Q: What surface of the target does the binder cover?

A: The target is a thioredoxin family protein from Clostridia. A 70-residue minibinder lays its second and third helices over a largely helical patch and a neighboring loop, a surface with a hydrophobic center and polar and charged edges.

Q: Here is the target sequence: MKGENEKLNLEETMKVKVTIVTLKEPCSACLILNNLVKEIMAKLQNEFNNLDIQYLELSSLAKVHEIEGLEVEKFPAIIVNDEQVTAGELPDINYLISAIEWGSERHE

And here is the starting binder: SRRKRRLRRRLRRARRRLRLKLYRAGGSSSAAADLEDILEIAEKLLDQLDDYDDDIAESFIDQFEAAVAA

Computed backbone of the complex, before any changes:
């Protein structure tokens, strides 16, 4: 089965962890972005049944080193498994979906 | 689509009003800095509007319109 039928592997849906990192006291623009990210993730959770969405709210930057996959310390940050796809800007929806689709597939 | 054209028109109007609000604020206050950041997001959304779901885009535009009203 493994390596025999890629169609079976492509039909197998892997769990994808999406980590959303925000600041406890965001600026006005950050608040708008935070709200957008919540709307996007709610939509995507309806479209993908394999998402494990985790929201992390930081009161300070002291613990950012403990966040796996956070490479650019700009918020809100969206991390798909361990790849950061957004850093404090309007998300690229097509790229975000592509990262989730890639993570949903079994890879070896 | 017809809805996406309406949303684009609303977003352009909100952007225009945010620009006026920023101009009237003078440009050296913390309120002006916030308006500049909000305006930049609105401009980026205009560039990517077709990539966004209509309901999500509308929610975003509602927030920009609220920022103008405040």
């Amino acid at each position: 089965m493994k390596g025999e039928n890629e169609k079976l592997n492509l039909e197998e849906t892997m769990k994808v962890k999406v980590t959303i990192v925000t600041l406890k006291e965001p600026c006005s623009a950050c608040l708008i972005l935070n709200n957008l990210v919540k709307e996007i993730m709610a939509k995507l959770q309806n479209e993908f049944n394999n998402l494990d969405i985790q929201y992390l709210e930081l009161s300070s930057l002291a613990k950012v080193h403990e966040i796996e996959g956070l490479e650019v310390e700009k918020f809100p940050a969206i991390i798909v498994n361990d790849e950061q796809v957004t850093a404090g800007e309007l998300p690229d929806i097509n790229y975000l979906i592509s990262a989730i689709e890639w993570g949903s597939e079994r890879h070896e | 689509s017809r809805r996406k054209r309406r949303l684009r028109r609303r977003l352009r109007r909100a952007r225009r009003r945010l620009r006026l609000k920023l101009y009237r604020a003078g440009g050296s206050s913390s309120a002006a800095a916030d308006l500049e950041d909000i305006l930049e997001i609105a401009e980026k959304l205009l560039d990517q509007l077709d990539d966004y779901d209509d309901d999500i885009a509308e929610s975003f535009i509602d927030q920009f319109e609220a920022a103008v009203a405040a």

How are mutations to it judged?

A: Each step mutates the best design so far and is compared with it. All structures and changes in binding are computed, not measured.

Q: The binder's loop residue D53 rests against the target's K43 and forms a salt bridge with it. True or false: D to F at position 53 would boost affinity.

A: False; predicted affinity drops sharply. No reliable bound arrangement emerges, so the new contacts are unknown. Trading a charge pair for a bulky nonpolar ring is a plausible cause.

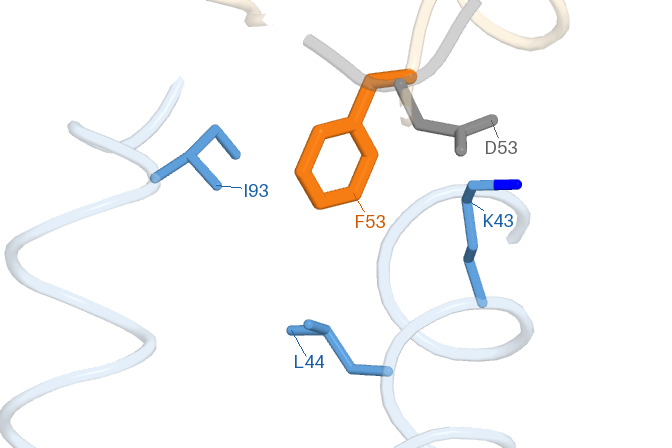
D to F at position 53, with the old side chain in gray, the new one in orange, and target residues K43, L44 and I93 in blue. These views use one predicted model apiece and draw its polar contacts as dashes; some don't hold up in repeat predictions, and the text doesn't count them.

Q: In the same loop, Y52 touches the target's L36, I40, L90 and I93 and hydrogen-bonds to the backbone of P91. Assuming a variant with Y to M at position 52 were built, would it beat the starting design?

A: Probably not; it is predicted to fall far short. Methionine keeps only the I93 contact. The binder's D55 gains a salt bridge to target K43, but D53 and I56 stop packing against target K43 and E39, respectively. The loss probably reflects the missing ring and hydroxyl.

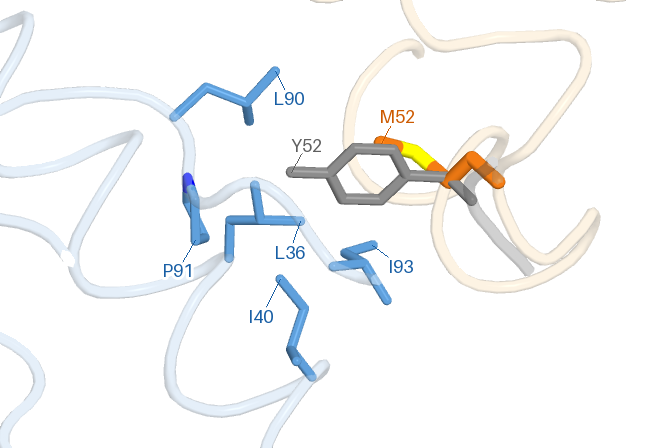
Y to M at position 52, with target residues L36, I40, L90, P91 and I93.

Q: Would Y to L at position 52, replacing that same tyrosine, make binding weaker or stronger?

A: Much weaker, the prediction says, and the binder cannot be placed with confidence. Since both methionine and leucine fall short, hydrophobicity alone seems insufficient here.

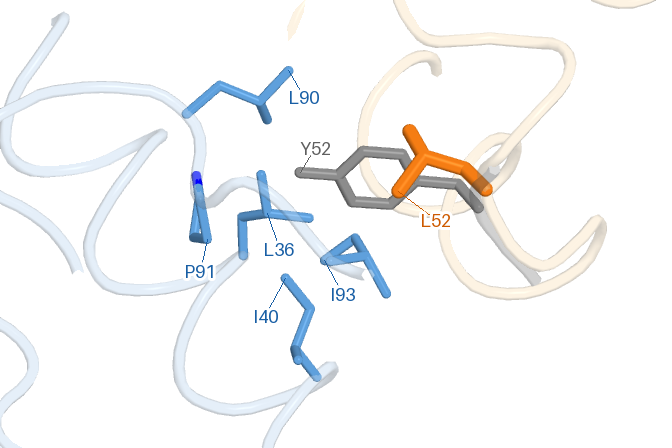
Y to L at position 52, with target residues L36, I40, L90, P91 and I93.

Q: On the binder's third helix, F60 sits against the target's I32, L36 and L90. What's the likely effect of F to H at position 60?

A: A loss in predicted binding. Histidine keeps I32 and L36 and hydrogen-bonds to the I32 backbone, but loses L90. The binder's F64 also picks up target I32. A polar ring probably suits this greasy patch less well.

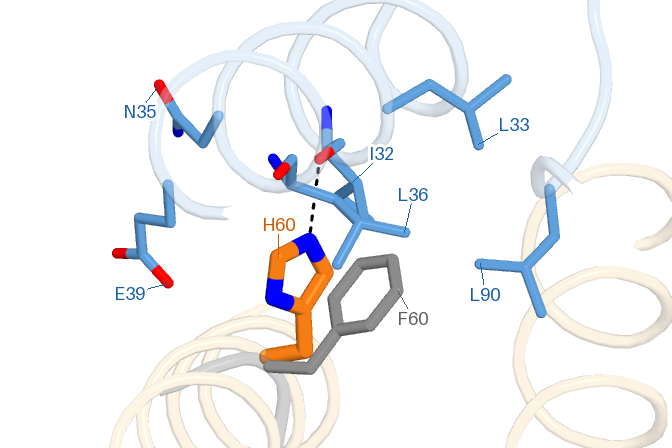
F to H at position 60, with target residues including I32, L36 and L90.

Q: On that helix, Q63 touches the target's I32 and hydrogen-bonds to N35. What's Q to I at position 63 likely to do to binding?

A: It is predicted to enhance it, making this the best design so far. Isoleucine lies against target N35 and L36, and nonpolar packing may be worth more here than the hydrogen bond.

Other contacts shift too. The binder's I41 reaches target I32, S59 reaches target E39, and D53 comes near the like-charged target E47. Meanwhile D34 stops packing against target S28, and Y52 against target L36 and L90.

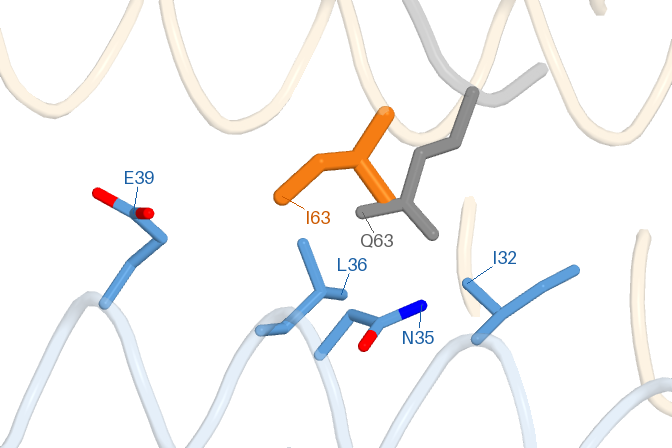
Q to I at position 63, with target residues I32, N35, L36 and E39.

Q: With I63 carried forward, the binder's F60 now touches the target's L36, E39 and I40. True or false: F to L at position 60 would boost affinity.

A: True, predicted affinity rises substantially, and L60 joins I63 in the best design so far. Leucine touches the same residues, and the binder's S59 gains a hydrogen bond to target E39. Being smaller than phenylalanine and, unlike histidine, fully nonpolar, leucine may let the helix settle more snugly.

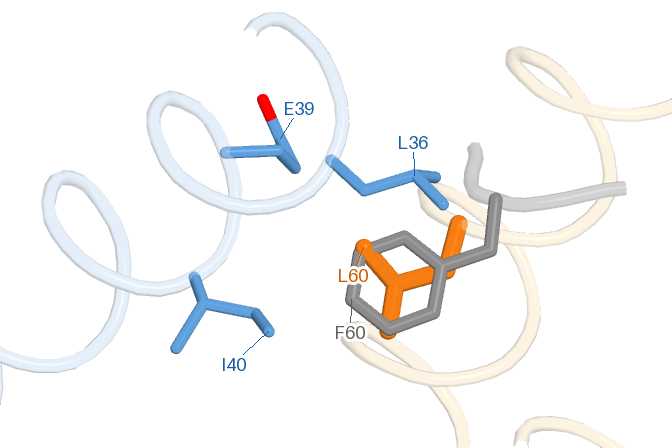
F to L at position 60, with target residues L36, E39 and I40.

Q: On the binder's second helix, K44 forms a salt bridge with the target's E89 and leans on L90. Would a variant with K to Q at position 44 beat the best design so far?

A: Probably not; they are predicted to be even, so K44 stays. Glutamine still touches L90 and hydrogen-bonds to its backbone, perhaps offsetting the lost salt bridge.

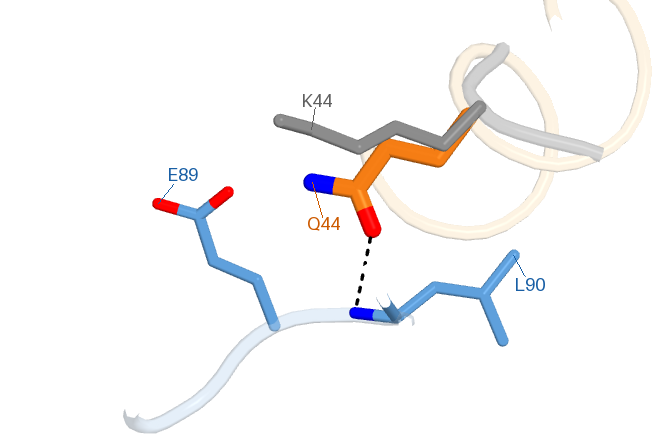
K to Q at position 44, with target residues E89 and L90.

Q: Near the end of the binder's third helix, A67 contacts the target's I32. Would A to G at position 67 make binding weaker or stronger?

A: Probably neither; modelled binding is roughly equal. Glycine only grazes I32, while the binder's K44 adds packing against target E89. The alanine methyl apparently contributes little.

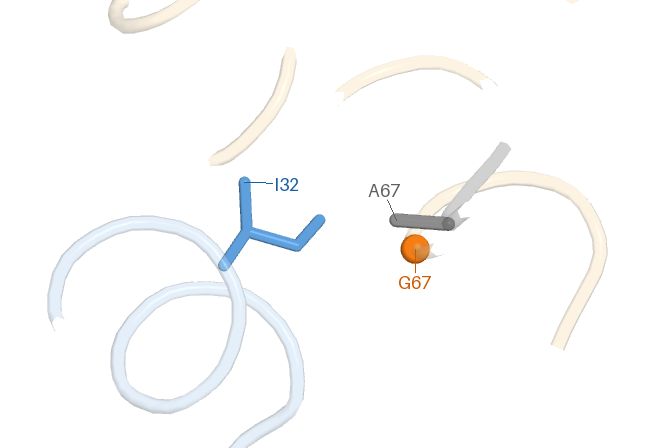
A to G at position 67, with target residue I32.

Q: E40, on the binder's second helix, has no lasting contact with the target. What's the likely effect of E to S at position 40?

A: No real change is predicted. Serine makes no steady contact either, which probably explains it.

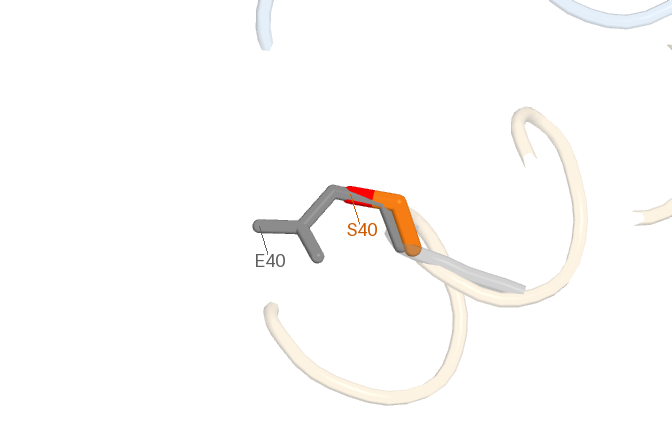
E to S at position 40, with no target residue close enough to draw.

Q: D51, at the end of that helix, just brushes the target's I93 and N94. What's D to E at position 51 likely to do to binding?

A: Likely nothing, by the prediction. The longer glutamate makes a hydrogen bond to N94, but at the rim such a bond may merely replace one to water.

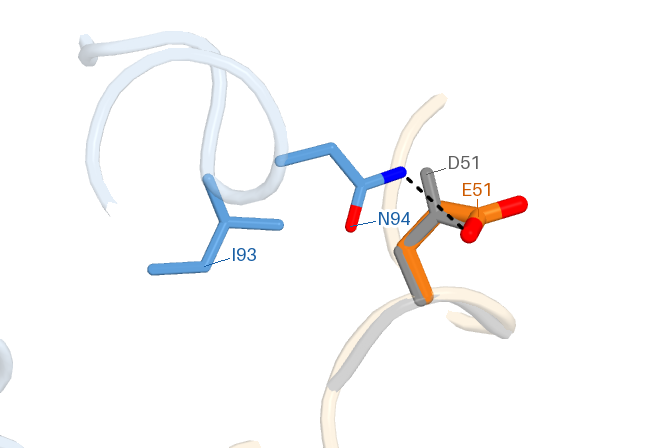
D to E at position 51, with target residues I93 and N94.

Q: D54, on the binder's third helix, has no consistent partner on the target. True or false: D to E at position 54 would boost affinity.

A: False; predicted affinity stays level. Glutamate keeps the charge and also finds no partner, so the target presumably sees little difference.

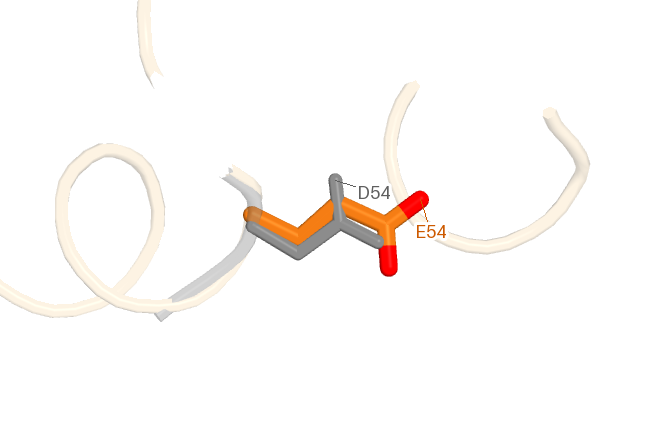
D to E at position 54, with no target residue close enough to draw.

Q: Back to the binder's D51, which skims the target's I93 and N94. If a variant with D to Q at position 51 were built, would it beat the best design so far?

A: Probably not; they are expected to tie. Glutamine hydrogen-bonds to N94 as glutamate does, suggesting that neither this bond nor the charge matters much.

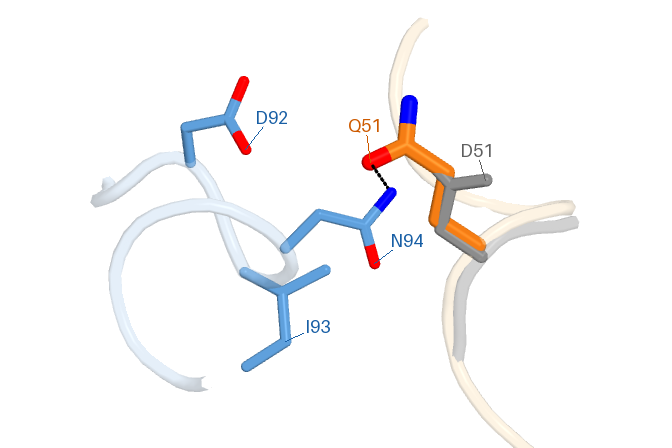
D to Q at position 51, with target residues D92, I93 and N94.

Q: I38, on the binder's second helix, rests on the target's A29 and I32. Would I to Y at position 38 weaken or strengthen binding?

A: Probably neither; the predictions are roughly equal. Tyrosine keeps both contacts and adds packing and a hydrogen bond with target S28. The binder's D37 gains target A29, while F64 loses target I32, so the changes may cancel.

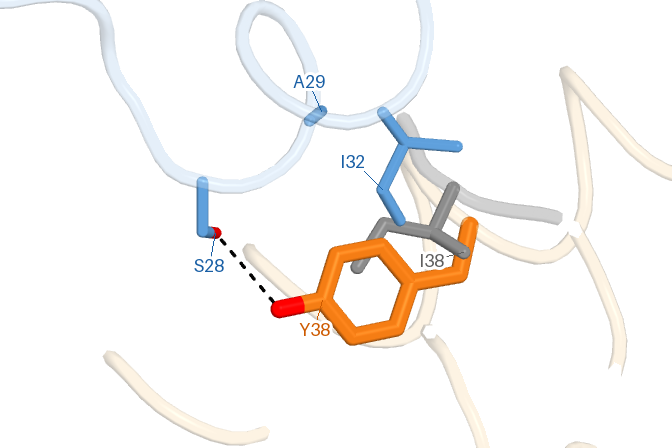
I to Y at position 38, with target residues S28, A29 and I32.

Q: On the same helix, L45 meets the target's L90. What's the likely effect of L to I at position 45?

A: No real change in computed binding. Isoleucine makes only glancing contact with target L36 and L90. The binder's Q48 gains target D92, and F64 loses target I32. Small adjustments seem to absorb the different branching.

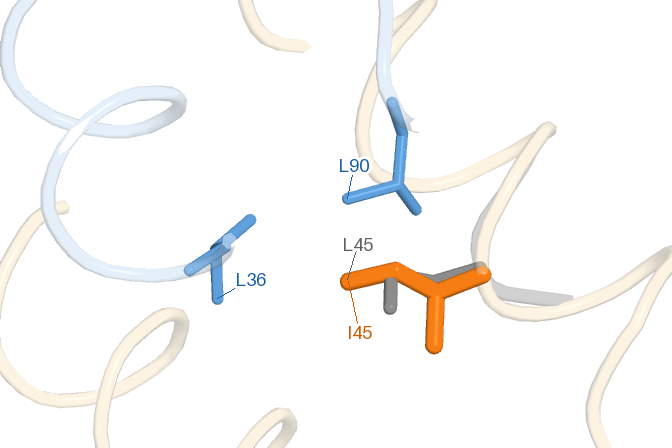
L to I at position 45, with target residues L36 and L90.

Q: The binder still has A67 against the target's I32. What's A to L at position 67 likely to do to binding?

A: It is expected to do nothing. Leucine reaches target N35 as well as I32. With glycine also neutral, size seems unimportant at this end of the helix.

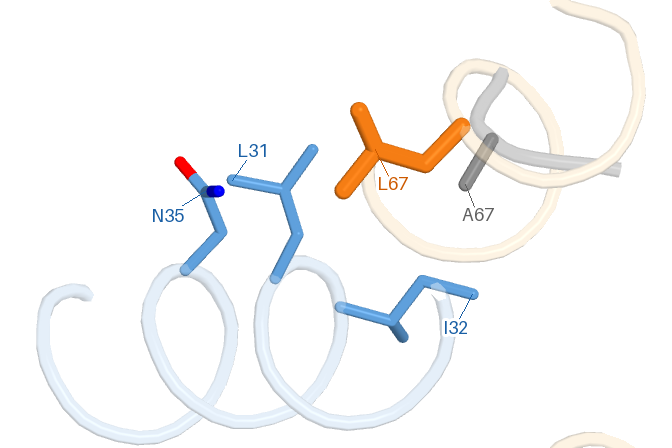
A to L at position 67, with target residues L31, I32 and N35.

Q: Early in the binder's third helix, I56 now lies against the target's K43. True or false: I to V at position 56 would boost affinity.

A: False; modelled affinity holds steady. Valine keeps that contact, so the extra carbon appears dispensable. The binder's K44 also adds packing against target E89.

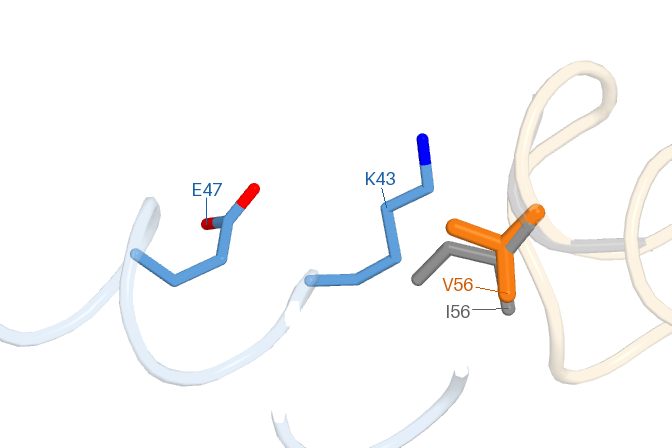
I to V at position 56, with target residues K43 and E47.

Q: Further along, the binder's F64 touches the target's I32. Assuming a variant with F to Y at position 64 were built, would it beat the best design so far?

A: Probably not; they come out even in the prediction. Tyrosine scarcely reaches I32, suggesting that this contact is a minor one.

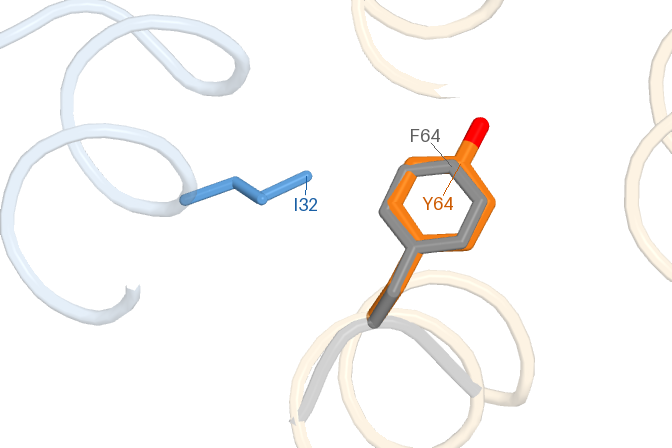
F to Y at position 64, with target residue I32.

Q: I41, on the binder's second helix, nestles against the target's A29, I32 and L33. Would I to E at position 41 make binding weaker or stronger?

A: Much weaker, according to the prediction. Glutamate keeps L33, touches target E89 and hydrogen-bonds to the L90 backbone, but loses A29 and I32. The binder's D34 and F64 gain target S28 and L36, respectively. The cost probably comes from putting a negative charge on a hydrophobic patch beside another acid.

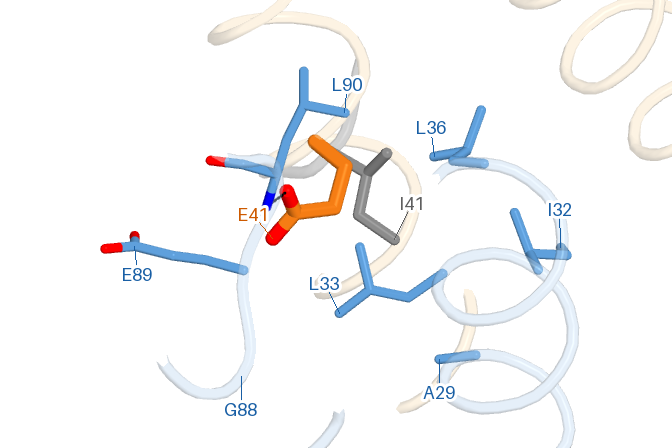
I to E at position 41, with target residues including A29, I32, L33, E89 and L90.

Q: The binder's K44 still pairs with the target's E89 and touches L90. What's the likely effect of K to R at position 44?

A: No real change in predicted binding. Arginine keeps L90 but not the salt bridge. As with glutamine, that suggests the charge pair is optional.

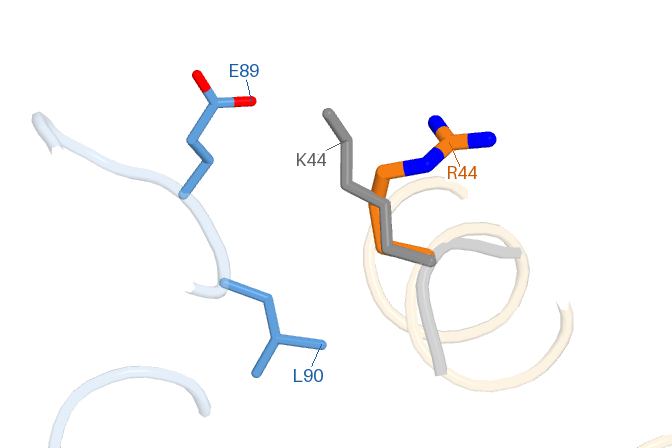
K to R at position 44, with target residues E89 and L90.

Q: Which design comes out best overall?

A: The one carrying Q to I at position 63 and F to L at position 60. It is predicted to bind far better than the start, with a confidently modelled interface.

Its sequence is: SRRKRRLRRRLRRARRRLRLKLYRAGGSSSAAADLEDILEIAEKLLDQLDDYDDDIAESLIDIFEAAVAA

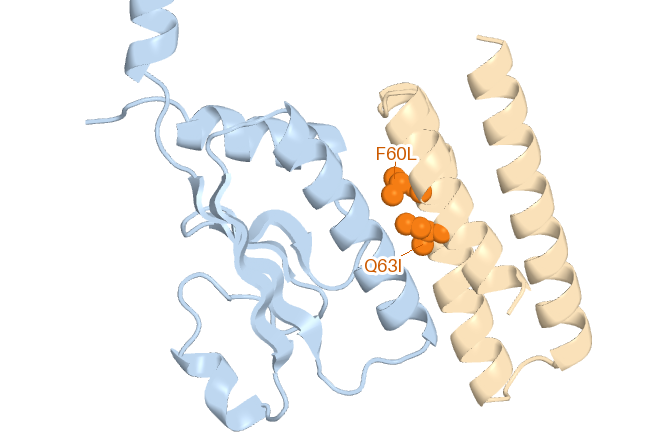
The final complex, with the target in pale blue, the binder in pale orange, and the changed side chains L60 and I63 as orange spheres.

Q: So what does this target want from a binder?

A: The predictions favor aliphatic side chains along the target's helix: the binder's I41 on A29, I32 and L33, its L60 on L36, E39 and I40, and its I63 on N35, L36 and E39. Around them, the binder's S59 hydrogen-bonds to target E39 and its Q48 to the backbone of target P91 and I93, though no step tests those two directly.

They also favor keeping the binder's Y52 and D53. Both are tested only in the starting design, and their final contacts do not explain the preference: Y52 touches just target I93, and D53 sits near target E47.

Binder positions 38, 40, 44, 45, 51, 54, 56, 64 and 67 tolerate the mutations tried, and extra hydrogen bonds at the rim bring no predicted gain. What the predictions argue against is an acid at binder position 41, a polar ring at 60, methionine or leucine at 52, and phenylalanine at 53.